The target was a bacterial Bro-N domain-containing protein.

Target sequence: MNEIEIYKSPDNKIELQVNLENETVWLSQKQMAELFDKDSNTIGLHLKNIYSEQELIEKSTTEFFSVVQTEGKRKVTRNIKYFNLDAIISVGYRVNSKRGTQFRQWATQRLKDYPANFKTAA

Starting minibinder sequence: MKKIDVKGMEADIEPLEGGKARVHLSLDIFVDGEHAVFIVLKFIVDKNQEIENPEFADPKDAKYFEAIKKEFIEEYKEEVLEEIEEEEQ

Computed backbone of the complex, before any changes:
């Protein structure tokens, strides 16, 4: 089941809608740019280096999601690449280890709570 | 023979003066259904969809530029025009 949780950074400067799926969390490149206070191109360059250096494997750390985006007066459905927690943390180590650690701590707690919620489903 | 697909395109569009926009683009190339490469590039585009100054993070990826350009125009033409128009107001 796909679920959205809201991440708020401890300093209240960042608020993200985080996808929880497959027992991990997922952010797009643009969401990581917001999390780490970097432009999206900078995040993209780090991601390219991470995978080119084989620090992570693309198949096991990425997924494509269909998302509806509002662009001006139109709604557009796009197939957007999302990155799991391992990728998010790897980017964080390269650009903003404090934000990366804070997000990891939040995500780990939410994933513990997520399985407990499914145990009582009838 | 080989089928090239562009997937997961995500654009960051920054309007500029003079009816242009700076675009940062990330995407994946699939060849014959298998993932080939993750690409990062930037360029300038105008209202007529003319692209100038393409710069690839890895120059070897430039061989995919025509496929990338076609997909970018199909997916983002209207957003580019809207961003440029808003800046001119």
């Amino acid at each position: 089941m796909n679920e959205i949780e809201i991440y708020k950074s401890p300093d209240n400067k960042i608020e993200l809608q985080v996808n929880l799926e497959n027992e991990t969390v997922w952010l797009s490149q643009k969401q990581m740019a917001e999390l780490f206070d970097k432009d999206s191109n900078t995040i993209g360059l780090h991601l390219k280096n991470i995978y080119s250096e084989q620090e992570l494997i693309e198949k096991s750390t990425t997924e494509f999601f269909s998302v509806v985006q509002t662009e001006g007066k139109r709604k557009v459905t796009r197939n957007i690449k999302y990155f799991n927690l391992d990728a998010i943390i790897s980017v964080g180590y390269r650009v903003n280890s404090k934000r990366g650690t804070q997000f990891r701590q939040w995500a780990t707690q939410r994933l513990k709570d997520y399985p407990a919620n499914f145990k009582t489903a009838a | 023979m080989k089928k090239i697909d562009v997937k997961g395109m995500e654009a960051d569009i920054e309007p500029l003066e003079g009816g242009k926009a700076r675009v940062h683009l990330s995407l994946d190339i699939f060849v014959d259904g298998e993932h080939a490469v993750f690409i990062v590039l930037k360029f300038i585009v105008d209202k007529n969809q003319e692209i100038e100054n393409p710069e690839f993070a890895d120059p070897k990826d430039a061989k995919y530029f025509e496929a990338i350009k076609k997909e970018f125009i199909e997916e983002y033409k209207e957003e580019v025009l809207e961003e440029i128009e808003e800046e001119e107001q």

All structures and binding changes were predicted by computation, and none was confirmed by measurement.

## Variant 1

With glutamate in place of the binder's Asp58, leucine in place of Glu75 and phenylalanine in place of Tyr76, predicted binding was far worse than for the starting design, which remained the current lead. No reliable complex emerged. Glu75 had formed a salt bridge with target Arg78, and Tyr76 a hydrogen bond. Removing both polar groups may have left that arginine poorly matched.

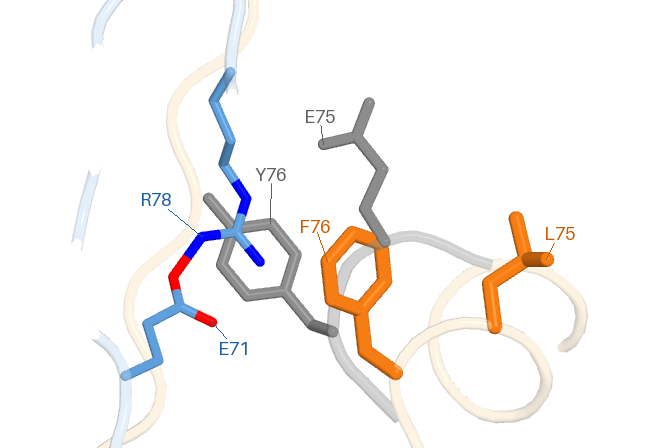
Binder edits Tyr76Phe and Glu75Leu, overlaid on the earlier pose near target Glu71 and Arg78, with old side chains gray, new ones orange and target residues blue. In every panel, a dashed line is a polar contact in that particular model; a bond that most other predictions lack is treated as absent in the text.

## Variant 2

For the variant with glutamine in place of Phe38, alanine in place of Ile39 and valine in place of Ala57, predicted binding strength fell sharply. Its placement on the target was uncertain. Phe38 had packed against target Leu47 and Lys48, while the other two residues were marginal, so loss of the hydrophobic ring was a plausible cause.

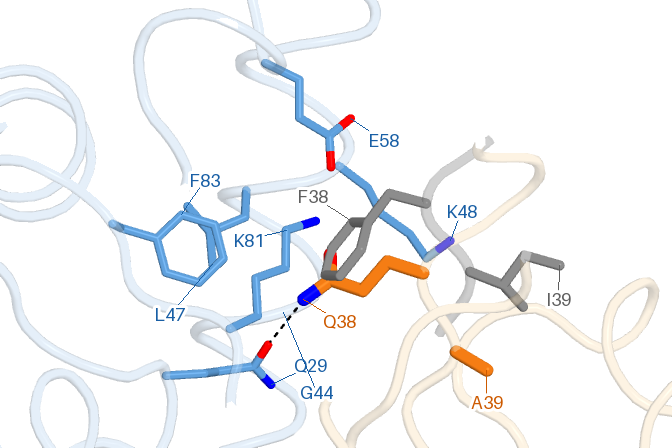
Binder edits Phe38Gln and Ile39Ala near target Leu47, Lys48 and Phe83.

## Variant 3

Proline in place of Val37 and aspartate in place of Glu78 likely disfavored complex formation. Position 37 still only grazed target Lys48, Asp78 kept the salt bridge to target Arg74, and binder Lys7 gained contact with target Phe64. These contacts did not explain the decline, although proline can disrupt a strand.

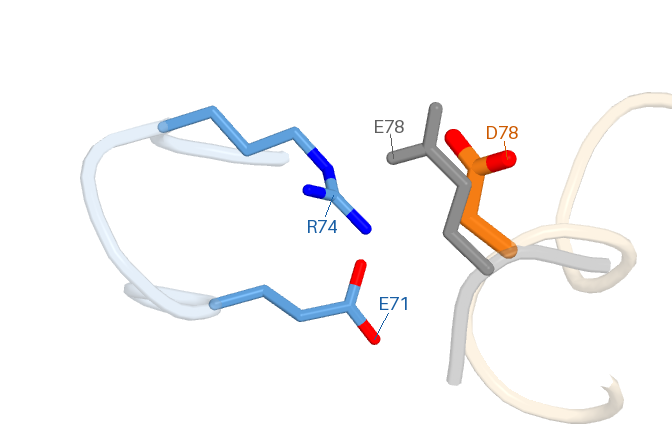
Binder edit Glu78Asp near target Glu71 and Arg74.

## Variant 4

The sequence containing aspartate in place of both Glu75 and Glu79, and leucine in place of Glu82, bound more tightly in the prediction and became the current lead. The salt bridge to target Arg78 passed from position 75 to Asp79, while Asp75 kept a backbone hydrogen bond to that arginine and Tyr76 lost its hydrogen bond. Binder Lys7 gained packing on target Phe64. Leu82 made little contact but removed a negative charge near target Glu71, possibly easing repulsion. No edit could be credited alone.

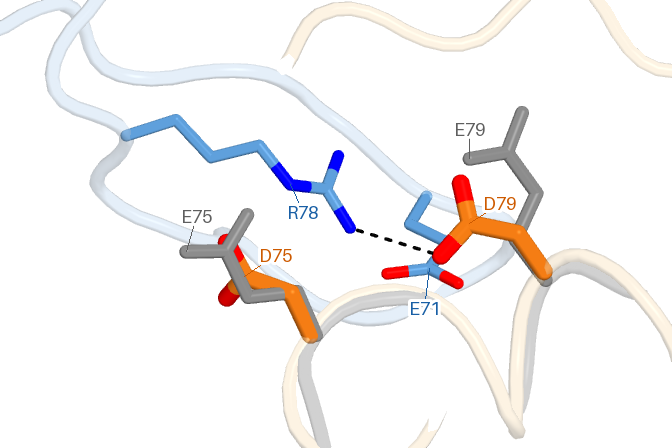
Binder edits Glu79Asp and Glu75Asp near target Glu71 and Arg78.

## Variant 5

Phenylalanine in place of both Ser26 and Leu82, with arginine in place of Glu78, greatly weakened predicted affinity. No dependable pose was found. Ser26 had hydrogen-bonded to target Gln29, which a phenylalanine side chain cannot do, and the charge reversal at position 78 probably turned attraction to target Arg74 into repulsion.

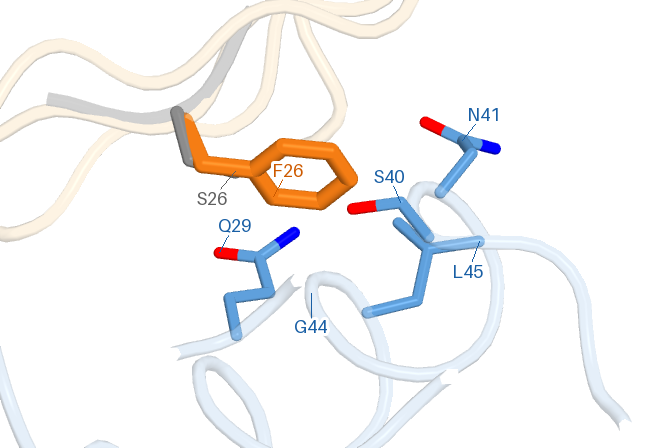
Binder edit Ser26Phe, overlaid on the earlier pose near target Gln29, Ser40 and Gly44.

## Variant 6

With glycine in place of Glu10 and glutamine in place of Glu78, the modelled complex was less tight than that of the current lead. Gly10 lost the packing on target Lys30, and neutral Gln78 touched target Arg74 without a salt bridge. Binder Ala11 also lost its backbone hydrogen bond to Lys30, and His35 its contact with target Glu58. New packing of binder Asp12 on target Ser40 apparently did not compensate.

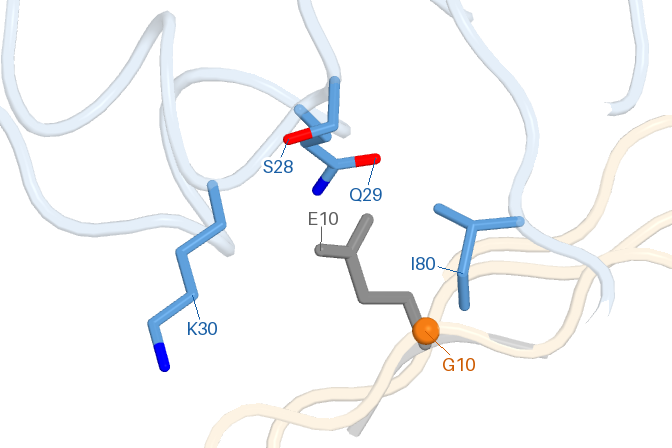
Binder edit Glu10Gly near target Gln29, Lys30 and Ile80.

## Variant 7

According to the prediction, glutamate in place of Asp12, methionine in place of Phe30 and aspartate in place of Tyr76 gave far worse binding than the current lead. The complex could not be modelled with confidence. Asp12 had been peripheral, but Phe30 had rested on target Phe64 and Tyr76 on target Arg78. Losing these flat aromatic surfaces may have outweighed any benefit of another acid near the arginine.

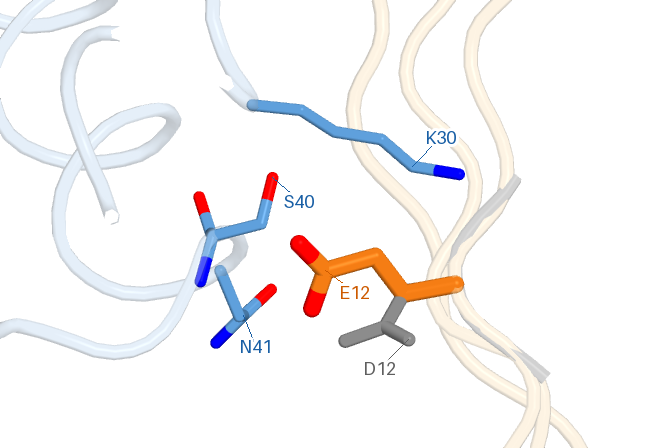
Binder edit Asp12Glu, overlaid on the earlier pose near target Lys30, Ser40 and Asn41.

## Variant 8

With tyrosine in place of His24, phenylalanine in place of Ser26 and histidine in place of Asp79, computed binding strength declined. Both aromatic rings reached target Ser40, and binder Glu10 gained hydrogen bonds around target Ser28 to Lys30. However, Phe26 gave up the hydrogen bond to target Gln29, and His79 hydrogen-bonded to target Glu71 but lost the bridge to target Arg78. Binder Lys7, Ala11 and His35 also lost contacts, suggesting that the added bulk shifted the sheet.

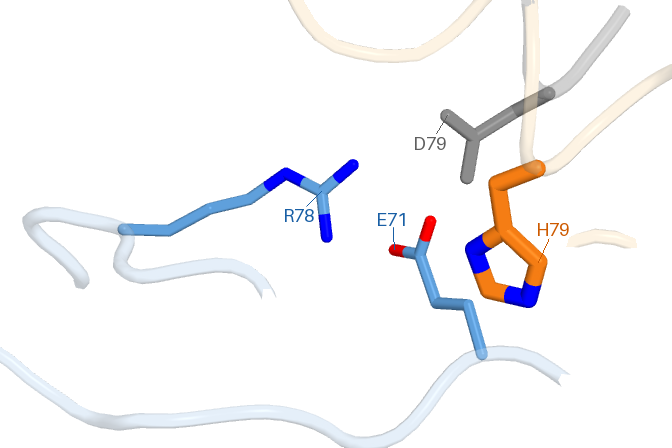
Binder edit Asp79His near target Glu71 and Arg78.

## Variant 9

Arginine in place of Ala11 and glutamate in place of Asp61 likely made complex formation less favorable. Arg11 kept the backbone hydrogen bond to target Lys30 but set a positive charge beside it, a probable liability. Glu61 preserved the salt bridge to target Lys48. Elsewhere, binder Tyr76 regained its hydrogen bond, but Glu78 lost its bridge to target Arg74, and Lys7 and His35 lost packing.

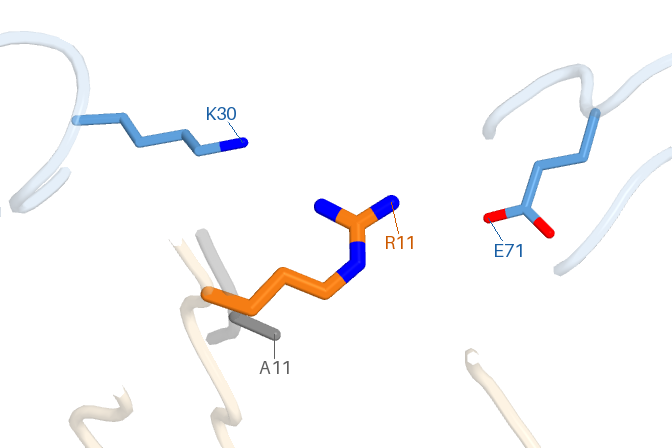
Binder edit Ala11Arg near target Lys30 and Glu71.

## Variant 10

The sequence with tryptophan in place of Glu10, tyrosine in place of Val40 and serine in place of Leu82 was predicted to bind far more loosely. It had no well-defined pose. Val40 had lain against target Gly44 and Leu45, where a helix surface may leave little room for tyrosine. Tryptophan also removed an acid beside target Lys30.

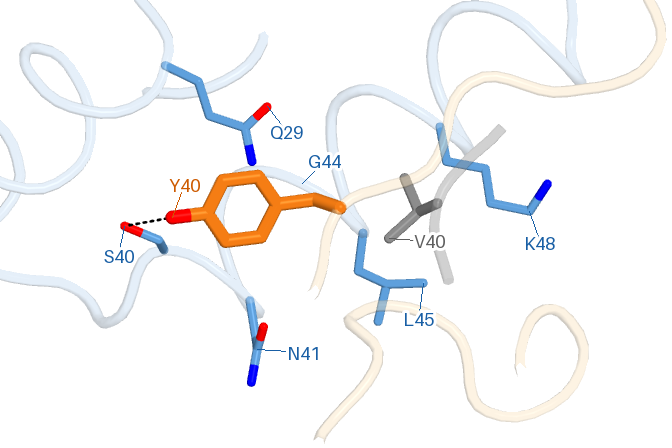
Binder edit Val40Tyr near target Gly44, Leu45 and Lys48.

## Variant 11

Leucine in place of Ile39 and tyrosine in place of Glu78 weakened expected affinity. Position 39 remained at the fringe of target Lys48, while Tyr78 packed on target Arg74 without the salt bridge. As with glutamine earlier, neutral contact seemed a poor substitute for the charge pair.

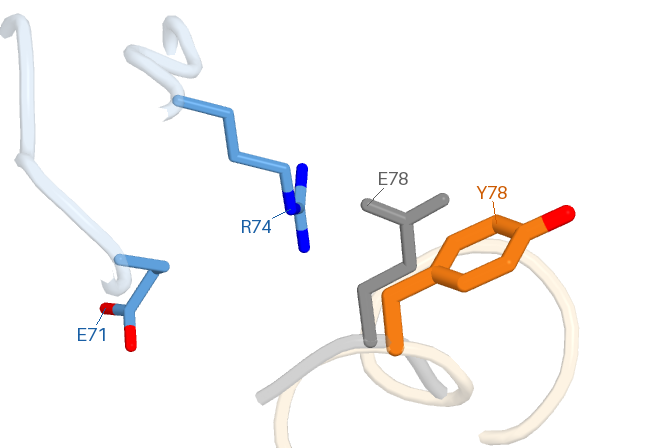
Binder edit Glu78Tyr near target Glu71 and Arg74.

## Variant 12

With phenylalanine in place of His24 and serine in place of Asp28, the predicted complex was tighter, and this variant became the current lead. Phe24 packed on target Asn41, as histidine had. Asp28 had bridged to target Lys81 but sat close to the like charge of target Glu58, whereas the new serine hydrogen-bonded to both. Binder His35 gained packing on target Lys59 and Phe64, and Phe38 on target Tyr51. Relief of repulsion may have let the sheet settle closer, though the two edits were not tested separately.

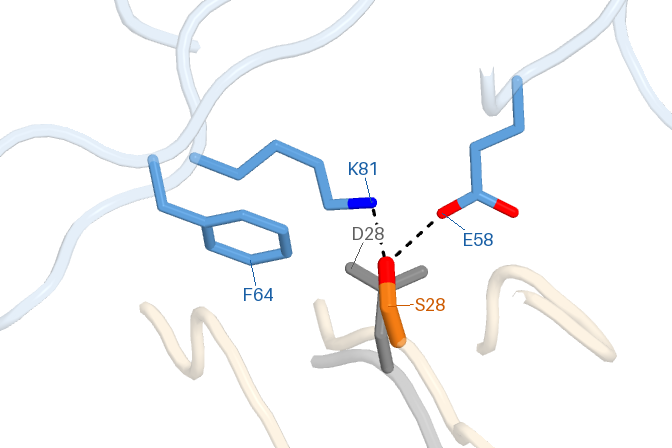
Binder edit Asp28Ser near target Glu58, Phe64 and Lys81.

## Variant 13

According to the prediction, arginine in place of Lys7, alanine in place of Phe24 and leucine in place of Asp79 left binding about the same, and the current lead was kept. Arg7 still touched target Phe64, and Ala24 target Asn41. Leu79 shed both the bridge to target Arg78 and the like-charge contact with target Glu71, effects that may have cancelled. Binder Glu10 and Asp12 gained contacts while His35 and Val40 lost some.

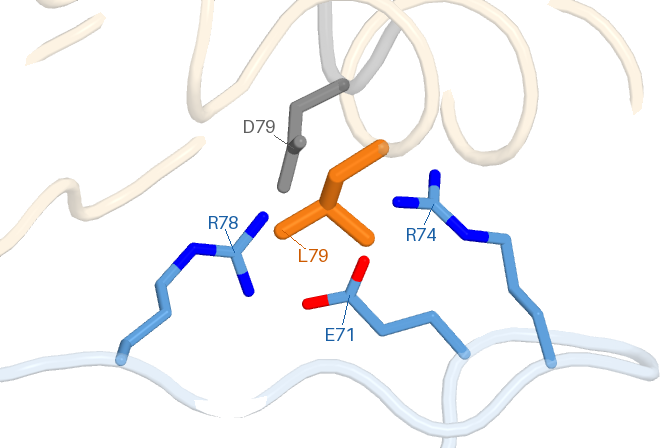
Binder edit Asp79Leu near target Glu71, Arg74 and Arg78.

## Variant 14

With proline in place of His35, isoleucine in place of Phe38 and lysine in place of Tyr76, predicted binding strength dropped steeply. No credible arrangement was obtained. Phe38 had spanned target Leu47, Lys48, Tyr51, Glu58, Lys81 and Phe83, with His35 covering the adjacent patch. Smaller residues probably filled this surface less well, and Lys76 put a positive charge where tyrosine had met target Arg78.

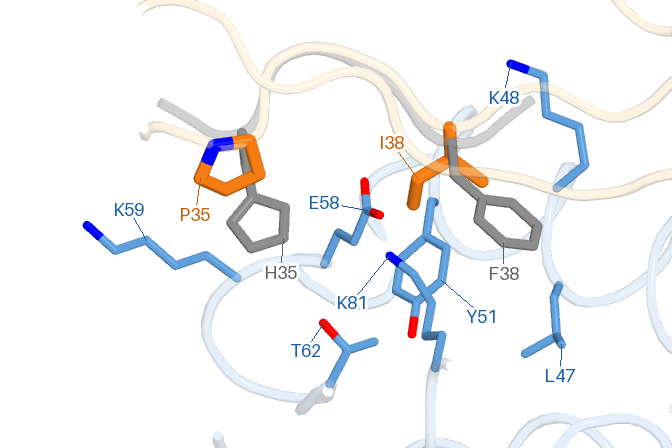
Binder edits Phe38Ile and His35Pro, overlaid on the earlier pose near target Leu47, Tyr51, Glu58 and Lys59.

## Variant 15

Isoleucine in place of both Phe30 and Asp79, with tryptophan in place of Asp75, likely disfavored complex formation strongly. The binder's position was unresolved. The edits removed the ring on target Phe64 and both acids beside target Arg78. Because leucine had been tolerated at position 79, the other two edits were the likelier causes.

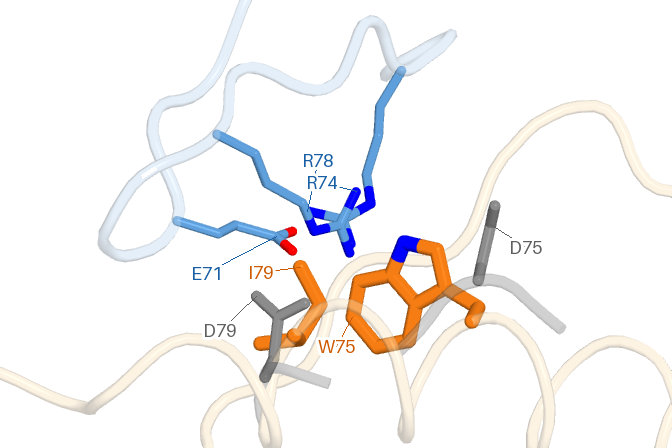
Binder edits Asp79Ile and Asp75Trp, overlaid on the earlier pose near target Glu71, Arg74 and Arg78.

## Variant 16

The sequence containing threonine in place of Ser26, proline in place of His35 and isoleucine in place of Phe38 bound more loosely in the model. Thr26 kept the hydrogen bond to target Gln29. Pro35 lost target Phe64, and Ile38 lost target Leu47, Lys81 and Phe83 along with a backbone hydrogen bond to target Glu58. A pose survived here with Tyr76 intact, suggesting that Lys76 had deepened the decline in variant 14.

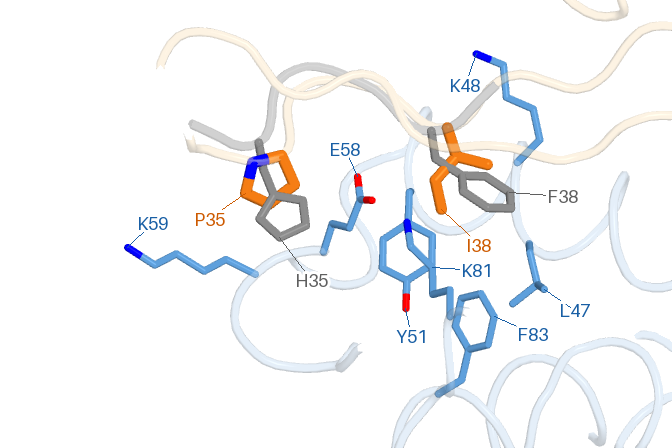
Binder edits Phe38Ile and His35Pro near target Leu47, Tyr51, Lys81 and Phe83.

## Variant 17

Arginine in place of Glu10 and threonine in place of Ser26 markedly weakened predicted affinity. No trustworthy complex resulted. Since Thr26 had preserved its bond to target Gln29 in the preceding variant, the likelier cause was Arg10, which would face the like charge of target Lys30.

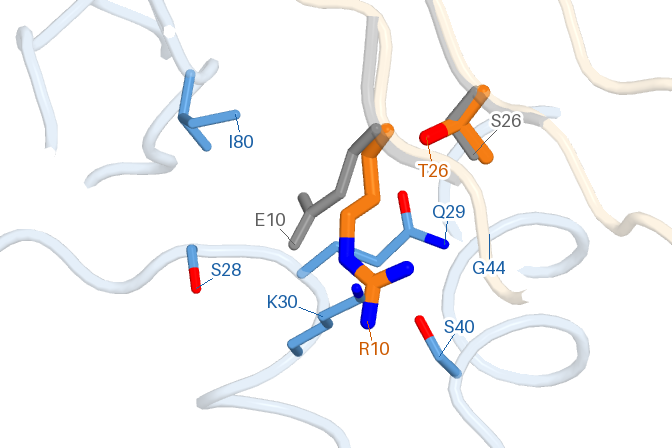
Binder edits Glu10Arg and Ser26Thr, overlaid on the earlier pose near target Gln29, Lys30 and Ile80.

## Variant 18

With aspartate in place of Ala11, tyrosine in place of Ile39 and glutamate in place of Tyr76, the complex was predicted to be far less tight than that of the current lead. Its geometry was uncertain. Ala11 had engaged target Lys30 through the backbone, and Ile39 had made little contact. Loss of the tyrosine on target Arg78 again accompanied a large decline, though never as a lone edit.

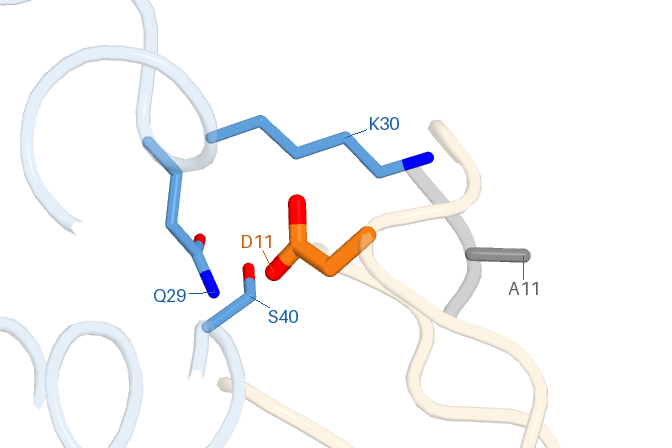
Binder edit Ala11Asp, overlaid on the earlier pose near target Gln29, Lys30 and Ser40.

## Final design and target preferences

The best design was variant 12, which carried Phe24, Ser28, Asp75, Asp79 and Leu82 as its changes from the start. It was predicted to bind far better than the starting design, with a confidently modelled interface.

Final sequence: MKKIDVKGMEADIEPLEGGKARVFLSLSIFVDGEHAVFIVLKFIVDKNQEIENPEFADPKDAKYFEAIKKEFIEDYKEDVLLEIEEEEQ

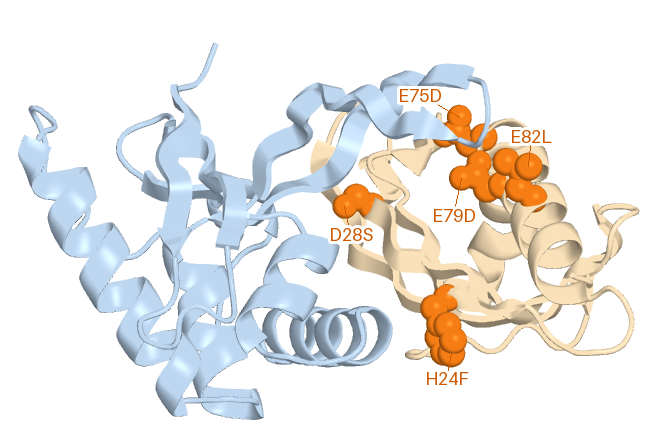
The final complex, with the target pale blue, the binder pale orange and side chains that differ from the start as orange spheres.

Because edits came in groups, the preferences at single positions were inferences. On the binder's sheet, the predictions favored aromatic rings at Phe38, against the target patch around Leu47, Tyr51 and Phe83, and at Phe30 and His35, against target Phe64. They favored compact Val40 against target Gly44 and Leu45, and small hydroxyl side chains at position 26, for target Gln29, and position 28, between target Glu58 and Lys81. Position 24 appeared permissive.

Around this core, the predictions favored acids facing the target's basic residues: Glu10 at Lys30, Asp61 at Lys48 and Glu78 at Arg74. Target Arg78 was best served by Tyr76 with aspartate nearby, although Asp79 appeared replaceable. The features to avoid were positive charges facing target Lys30, Arg74 or Arg78, an acid crowding target Glu58, bulk at binder position 40, and loss of the rings at positions 30, 38 and 76.